A tryptophan sits on a helix near the start of our target, a TIGR02444 family protein from Kangiella. It is part of a helical surface where leucines lie among charged side chains, and against that surface we have a 64-residue minibinder. All structures here are predictions, and every statement about binding is inferred from them, with nothing measured.

Here is the target: MVKEKLLKHHQDNFWDWSCVFYEASQVKPLLLKLQDSYQLNVNYVLLALWAEDQGIEMDKVVWKKVIRDGIQPSQAVSGLRHRRRKAKHLGQKAEYQKLLTLELKGEKLVQQQAVKSLLPFWPIVPHSVEPMSNLRFYIETQAQSRIEADEALLEASELGVIVQKLQV

And here is the starting binder: MSDDEFDELWSAYLKARREGDREILAGYELFDTPEGEEVERALSAGNVDEARRLYSELRAKAAQ

The two are predicted to dock like this:
């Protein structure tokens, strides 16, 4: 009962935080670079930064659970994106708009599942998390090598600066 | 290749939210219905084509 209200509160907070953060200067191109050049999931990059802001530590064990639990909704988003790109190419404006809306809802569901997966690891008292450590661990679960991980984290370093400047 | 498409997704929603575009926002509000919950269930299970079909039906009914 209380856990259900707390879960929804955190899910809504993460989504709203993501919307504000995405509009911050330089965030869009940094997120797209990480997605396109390093095959990182934008929702998990956002989650790493949001969780740091919330005082939640995410090591590799936590990340493996989050990623595993999110496979199905993430696959749905990927399938919707493919279909949306096809509709745009074919000039199917009405179908494109429906797929765009549905894809965005899918992204929100990926976030909601990720927050749900974090619930067992939520600290009783929030505390300071080592800056960029959550994102470092995520990148390390995805990178093909230590060199690639270091490069991706370097590319992502400005996101950490932006998080510290924002009072969301 | 994917830059504009990803930005278009979030930017369209955020613009509609900021400006109060009722037609666009009404589309998102359909997910807050029992039929919309079925769409969410399909998405959460990875059932893309089922989610597309259900959402298309929901939008068509809402337009009547």
């Amino acid at each position: 009962m209380v856990k259900e209200k707390l879960l929804k509160h955190h899910q809504d907070n993460f989504w709203d935080w993501s919307c504000v953060f995405y509009e911050a200067s330089q965030v869009k191109p940094l997120l797209l670079k990480l997605q396109d050049s390093y095959q990182l999931n934008v929702n998990y990059v956002l989650l790493a930064l949001w969780a740091e802001d919330q005082g939640i530590e995410m090591d590799k064990v936590v990340w493996k659970k989050v990623i595993r639990d999110g496979i199905q909704p993430s696959q749905a988003v990927s399938g919707l994106r493919h279909r949306r790109r096809k509709a745009k190419h074919l000039g199917q404006k009405a179908e494109y708009q429906k797929l765009l809306t549905l894809e965005l809802k899918g992204e929100k569901l990926v976030q909601q599942q990720a927050v749900k997966s974090l619930l067992p690891f939520w600290p009783i008292v929030p505390h300071s998390v080592e800056p960029m450590s959550n994102l470092r661990f995520y990148i390390e679960t995805q990178a093909q090598s230590r060199i690639e991980a270091d490069e991706a984290l370097l590319e992502a370093s400005e996101l950490g600066v932006i998080v510290q400047k924002l009072q969301v | 290749m994917s830059d504009d498409e990803f930005d278009e997704l979030w930017s369209a929603y955020l613009k509609a939210r900021r400006e109060g575009d009722r037609e666009i926002l009404a589309g998102y509000e359909l997910f807050d219905t029992p039929e919309g919950e079925e769409v969410e269930r399909a998405l959460s299970a990875g059932n893309v084509d089922e989610a597309r079909r259900l959402y298309s039906e929901l939008r068509a009914k809402a337009a009547q």

That tryptophan is the target's W15. In the starting model, the binder's first helix lies against it, with W10 and Y13 making contact. Binder helices 2, 3 and 4 gather around the target's L102, while an acidic opening loop reaches toward nearby lysines and arginines. We compare each step with the best design so far, and every mutation is in the binder.

## Step 1: Position 59

We begin with R59->F, in helix 4, and computed binding stays about level. The arginine rests against the target's K98, and so does the phenylalanine. Elsewhere, the binder's Y13 picks up a hydrogen bond to target W15, with no clear benefit. The positive charge seems dispensable, but we stay with the starting design.

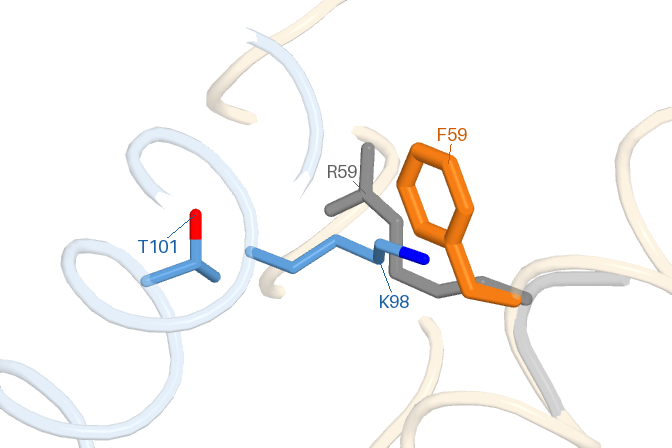
R59->F beside target K98 and T101, with the old side chain in gray, the new one in orange and target residues in blue. Here and below, any dashes link polar atoms that lie close in one sampled model; the text follows the consensus of the predictions, so the two can differ.

## Step 2: Positions 43 and 48

Now take L43->F in helix 3 together with V48->Q in helix 4. The pair scores far below the starting design. L43 normally touches the target's L102 and L109, and V48 nestles against its A76, G79, L80 and R83. The variant has no reliable predicted placement. Extra bulk or new polarity could disturb this largely nonpolar patch, and we cannot separate the two.

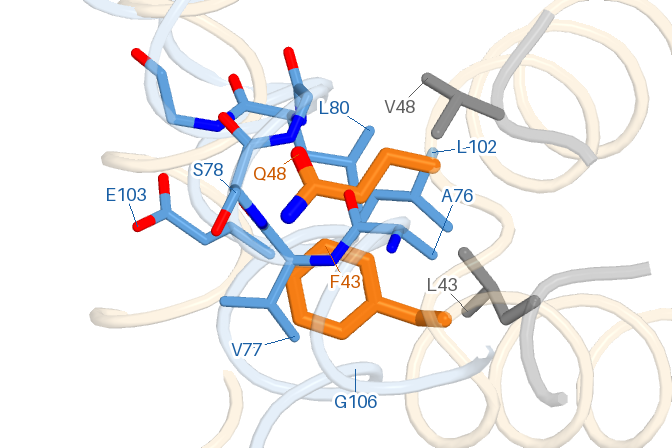
L43->F and V48->Q laid onto the earlier design's pose, near target A76, G79, L80 and L102.

## Step 3: Position 45

With A45->M, in helix 3, the prediction hardly moves. Alanine only grazes the target's Q72, and the longer methionine does the same. A greasy side chain probably has little to bury here, and we leave it behind.

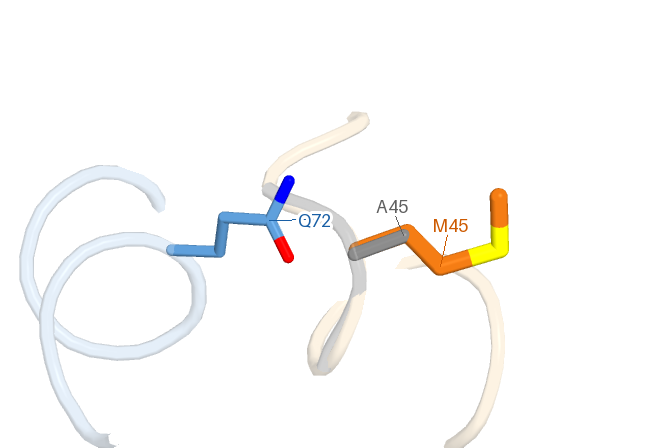
A45->M next to target Q72.

## Step 4: Position 43

L43->E, on its own, sends computed binding sharply down. Where leucine met the target's L102 and L109, we now offer a carboxylate, and the model cannot dock the binder with confidence. A charge among those leucines is probably costly, since it must give up water to fit. This time we can pin the loss on position 43.

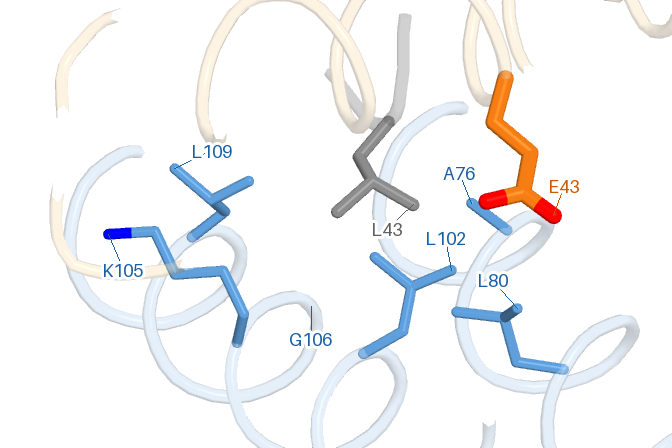
L43->E laid onto the earlier design's pose, among target L80, L102, K105 and L109.

## Step 5: Positions 43 and 59

Next come L43->A and R59->Q, which together underperform badly in silico. The binding arrangement is again uncertain, so we have no new contacts to read. Alanine may be too short to reach the target's L102 and L109 as leucine does. Since position 59, beside target K98, has already tolerated a substitution, I suspect the alanine, though the pair cannot prove it.

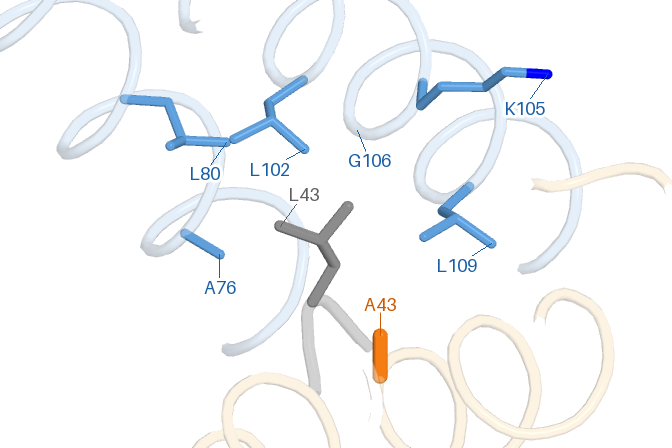
L43->A near target L80, L102 and L109.

## Step 6: Positions 13 and 43

Here we combine Y13->R in helix 1 with L43->I, and the design comes out far behind in the prediction. Arginine keeps the tyrosine's contacts with target W15 and L104 and adds C19, but the binder's W10 loses W15 and C19. Isoleucine holds on to target L109 while letting go of L102. It branches closer to the backbone than leucine, so shape may matter, although the new charge at 13 could also be responsible.

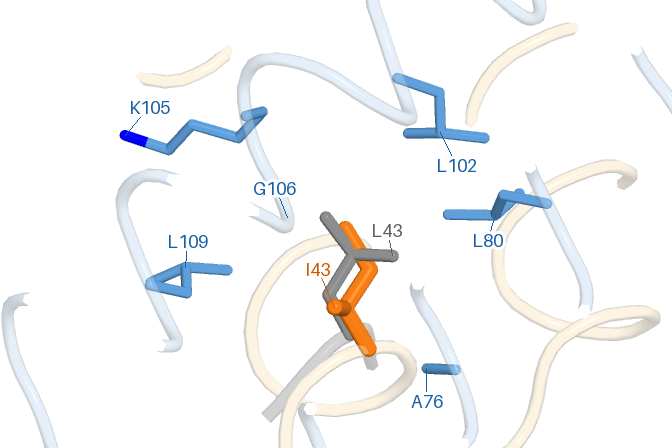
L43->I with target L102, L109 and their neighbors.

## Step 7: Position 31

What about F31->M, in helix 2? It scores far below the starting design. The phenylalanine lies against the target's L102 and K105, and with methionine no dependable complex emerges. Both side chains are hydrophobic, so the likely inference is that this spot needs the ring's broad, rigid face.

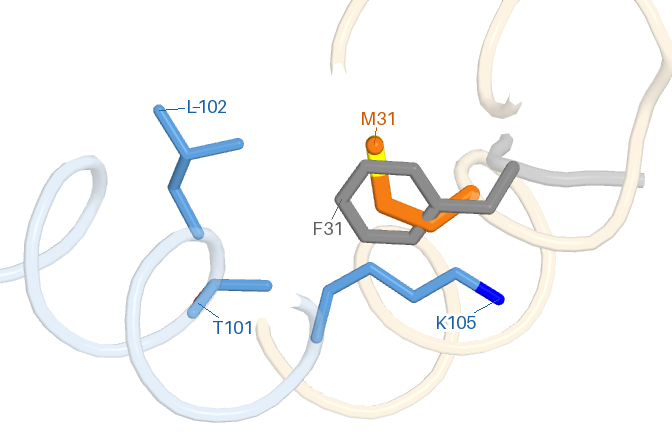
F31->M laid onto the earlier design's pose, beside target T101, L102 and K105.

## Step 8: Positions 8 and 52

We try E8->D in the opening loop with R52->I in helix 4, and computed binding goes up.

Glutamate 8 formed a salt bridge with the target's K88 and a hydrogen bond with Y96. The shorter aspartate changes partners, bridging to target K28 and hydrogen bonding to Y22, while the binder's F6 leaves target L32.

Arginine 52 had a salt bridge to target E95 and touched L99, but it also sat near the like charge of R83. Isoleucine gives up the bridge and fits against target L80, R83, L99 and L102. Swapping repulsion for nonpolar contact is a plausible explanation, though neither mutation is tested alone. We carry both forward as the best design so far.

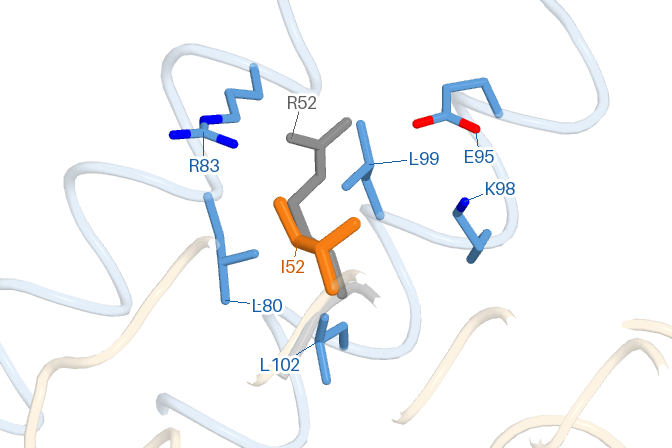
R52->I among target L80, R83, E95, L99 and L102.

## Step 9: Position 9

At the start of helix 1, L9->P outperforms the best design so far in silico. Proline retains the leucine's contacts with target L100, E103 and L104 and drops E107. Around it, the binder's W10 gains target L46 and L104, and D7 makes a backbone hydrogen bond to target R84. Proline is often comfortable at the start of a helix, and removing leucine may let the neighbors settle in. We keep this one too.

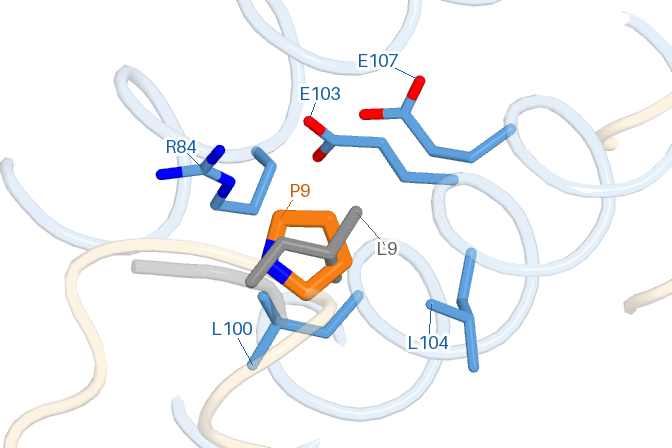
L9->P near target R84, L100, E103, L104 and E107.

## Step 10: Positions 31 and 43

Pairing F31->V with L43->Y takes computed binding down. Valine still touches the target's K105 but no longer reaches L102. Tyrosine extends beyond the leucine's contacts to target A76, L80 and G106, and hydrogen bonds to the backbone of L102 and G106. Meanwhile, binder V48 loses target G79 and I52 loses R83. The missing ring at 31 or crowding at 43 may outweigh the added contacts, and we keep neither mutation.

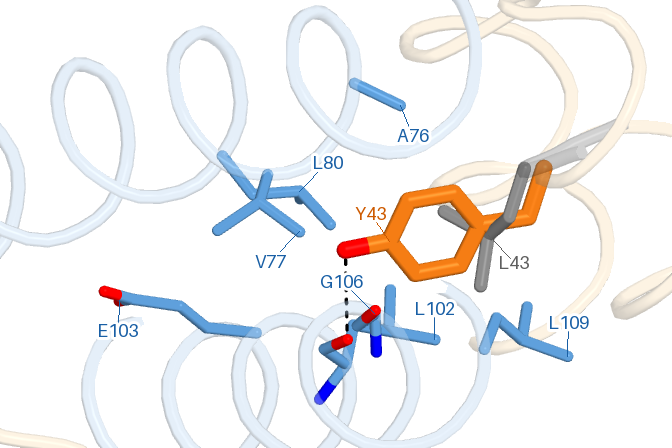
L43->Y among target A76, L80, L102, G106 and L109.

## Step 11: Positions 13 and 31

Y13->L with F31->Q falls far behind in the prediction. Leucine preserves the contacts with target W15 and L104, although the binder's W10 slips off L104. Glutamine loses target L102 and only brushes K105. That fits a need for phenylalanine at 31, but the change at 13 may contribute.

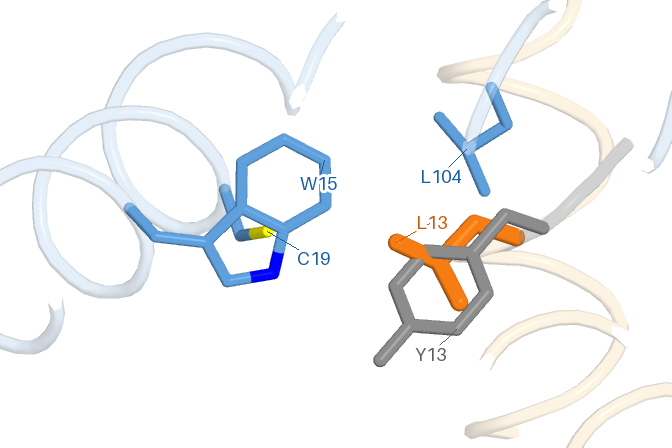
Y13->L beside target W15, C19 and L104.

## Step 12: Positions 8 and 40

Now D8->N and, in helix 3, E40->D leave computed binding essentially unchanged. Asparagine keeps the hydrogen bond to target Y22 but loses the salt bridge to K28. Aspartate 40 preserves the glutamate's salt bridge to target K105 and its contact with L109. The charge at 8 therefore looks optional, at least in this pairing. Our best design so far stands.

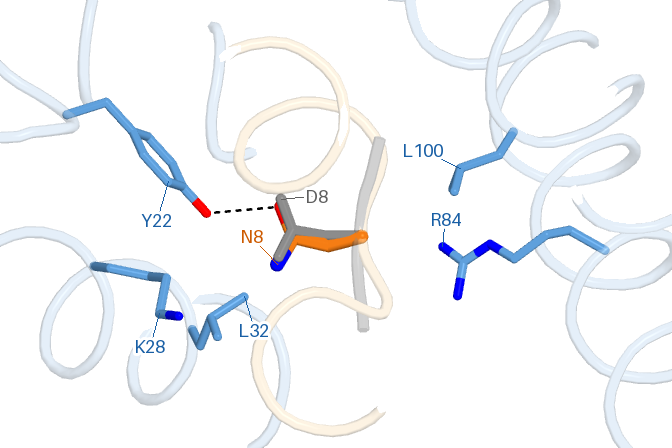
D8->N near target Y22, K28 and L32.

## Step 13: Position 11

S11->E, in helix 1, scores about even with the best design so far. Serine hydrogen bonds to the target's K28. You might expect glutamate to form a salt bridge there, but in the model it simply leans on the lysine. We keep serine.

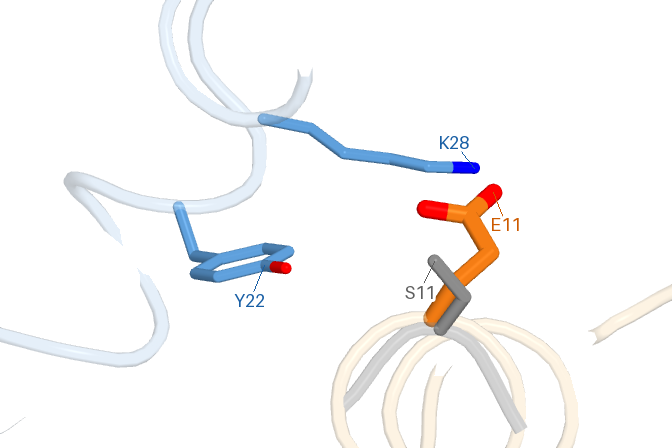
S11->E beside target Y22 and K28.

## Step 14: Positions 11 and 17

Staying in helix 1, S11->G plus R17->L makes no real difference in silico. Glycine gives up the hydrogen bond to target K28 and just skims Y22. Arginine 17 was only at the fringe of target C19, and leucine finds no consistent partner. Neither original side chain seems to contribute much, and we adopt neither replacement.

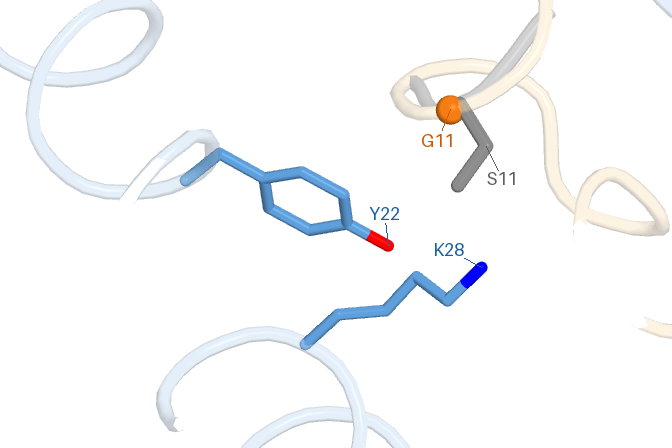
S11->G near target Y22 and K28.

## Step 15: Position 9

With P9->E, the prediction is roughly a tie. Glutamate keeps contact with target E103 and L104, loses L100, and forms salt bridges to R81 and R84. It also sits near the negative charges of target E103 and E107, and binder D8 loses its bridge to K28. These effects may cancel. Proline stays, though it is evidently not the only workable residue here.

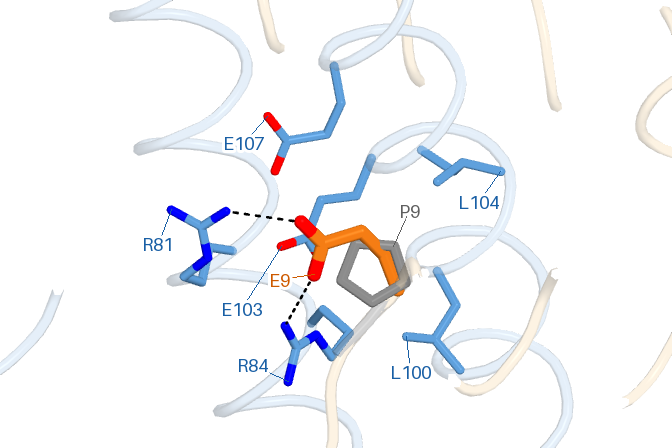
P9->E among target R81, R84, E103, L104 and E107.

## Step 16: Positions 28 and 59

Y28->S in helix 2, together with R59->E, scores below the best design so far. The tyrosine covered target T101 and L104, whereas serine makes no lasting contact. Glutamate 59 scarcely meets target K98, despite the opposite charge. Binder W10 also loses target L104, and L43 loses L102. Removing the ring may loosen the surrounding packing, but the two mutations share this result.

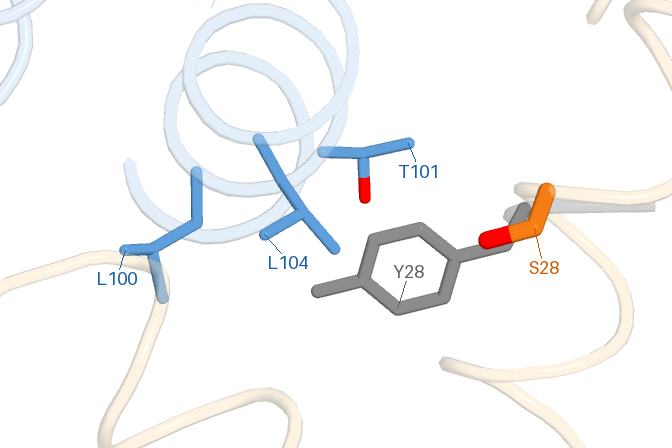
Y28->S near target L100, T101 and L104.

## Step 17: Position 6

In the opening loop, F6->P leaves computed binding about where it was. Phenylalanine touched target Y22, L32 and V42 at the start, but in the best design so far it has no stable partner. The proline variant adds a backbone hydrogen bond to target Y96 without a clear gain, so we pass on it.

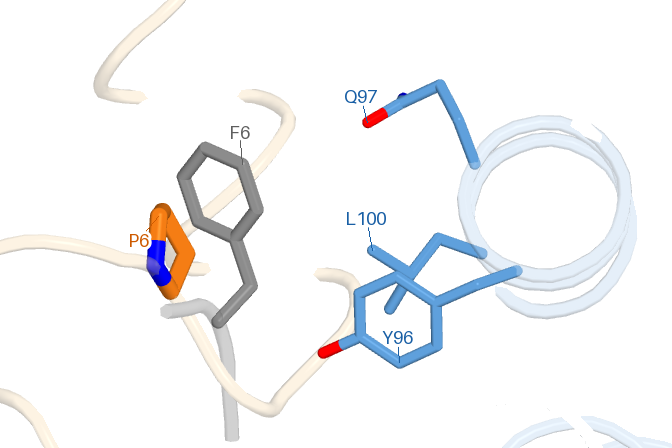
F6->P near target Y96, Q97 and L100.

## Step 18: Positions 6 and 27

F6->Y with G27->A, in helix 2, performs much like the best design so far in silico. Tyrosine makes a backbone hydrogen bond to target Y96, as proline did, which suggests the side chain matters little. Alanine, like glycine, stays at the edge of target T101. Neither mutation is retained.

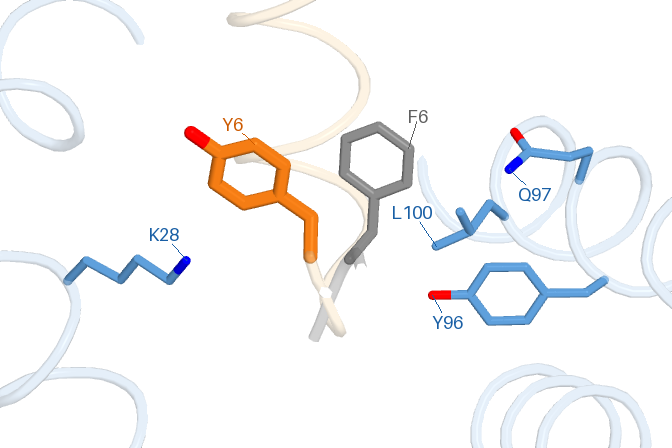
F6->Y near target K28, Y96, Q97 and L100.

## What this target asks for

The overall best is the design from step 9, carrying E8->D, L9->P and R52->I. It scores far above the start, with a confidently predicted interface.

Here is its sequence: MSDDEFDDPWSAYLKARREGDREILAGYELFDTPEGEEVERALSAGNVDEAIRLYSELRAKAAQ

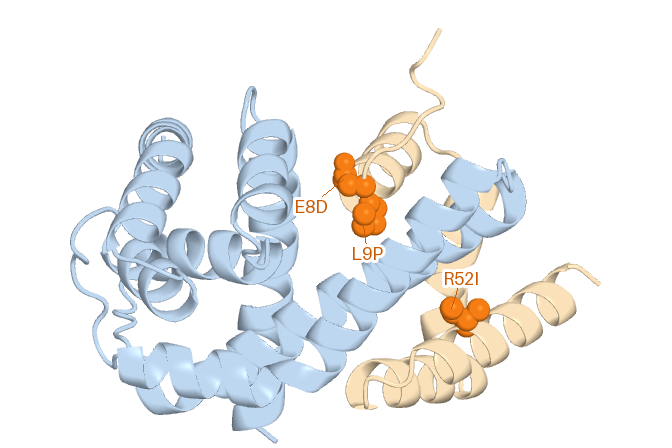
The final complex, with the target in pale blue, the binder in pale orange and the side chains that differ from the start as orange spheres.

So what do the predictions favor? First, closely fitted nonpolar side chains around the target's L102. On the binder, that means phenylalanine at 31 and leucine at 43, supported by V48, Y55 and isoleucine at 52, which arrived as half of a favorable pair. Every variant that changes 31 or 43 does worse, with the cleanest evidence coming from F31->M and L43->E.

Second, they favor aromatic coverage of the target's W15 and L104, supplied by binder W10 and Y13, with Y28 over L104 and T101. The evidence here is softer, because W10 is never mutated and the tyrosines change only in pairs. Just before W10, proline at 9 does better than leucine, and glutamate does about as well as proline.

Around these patches, binder E40, D49 and R18 pair with target K105, R83 and E23 in the model, while positions 6, 11, 17, 27, 45 and 59 tolerate some change without a gain. The predictions argue against putting a charge at 43, giving up the ring at 31, or assuming that another hydrophobic residue will fit as well. They also hint that a positive charge beside the target's R83 is best avoided.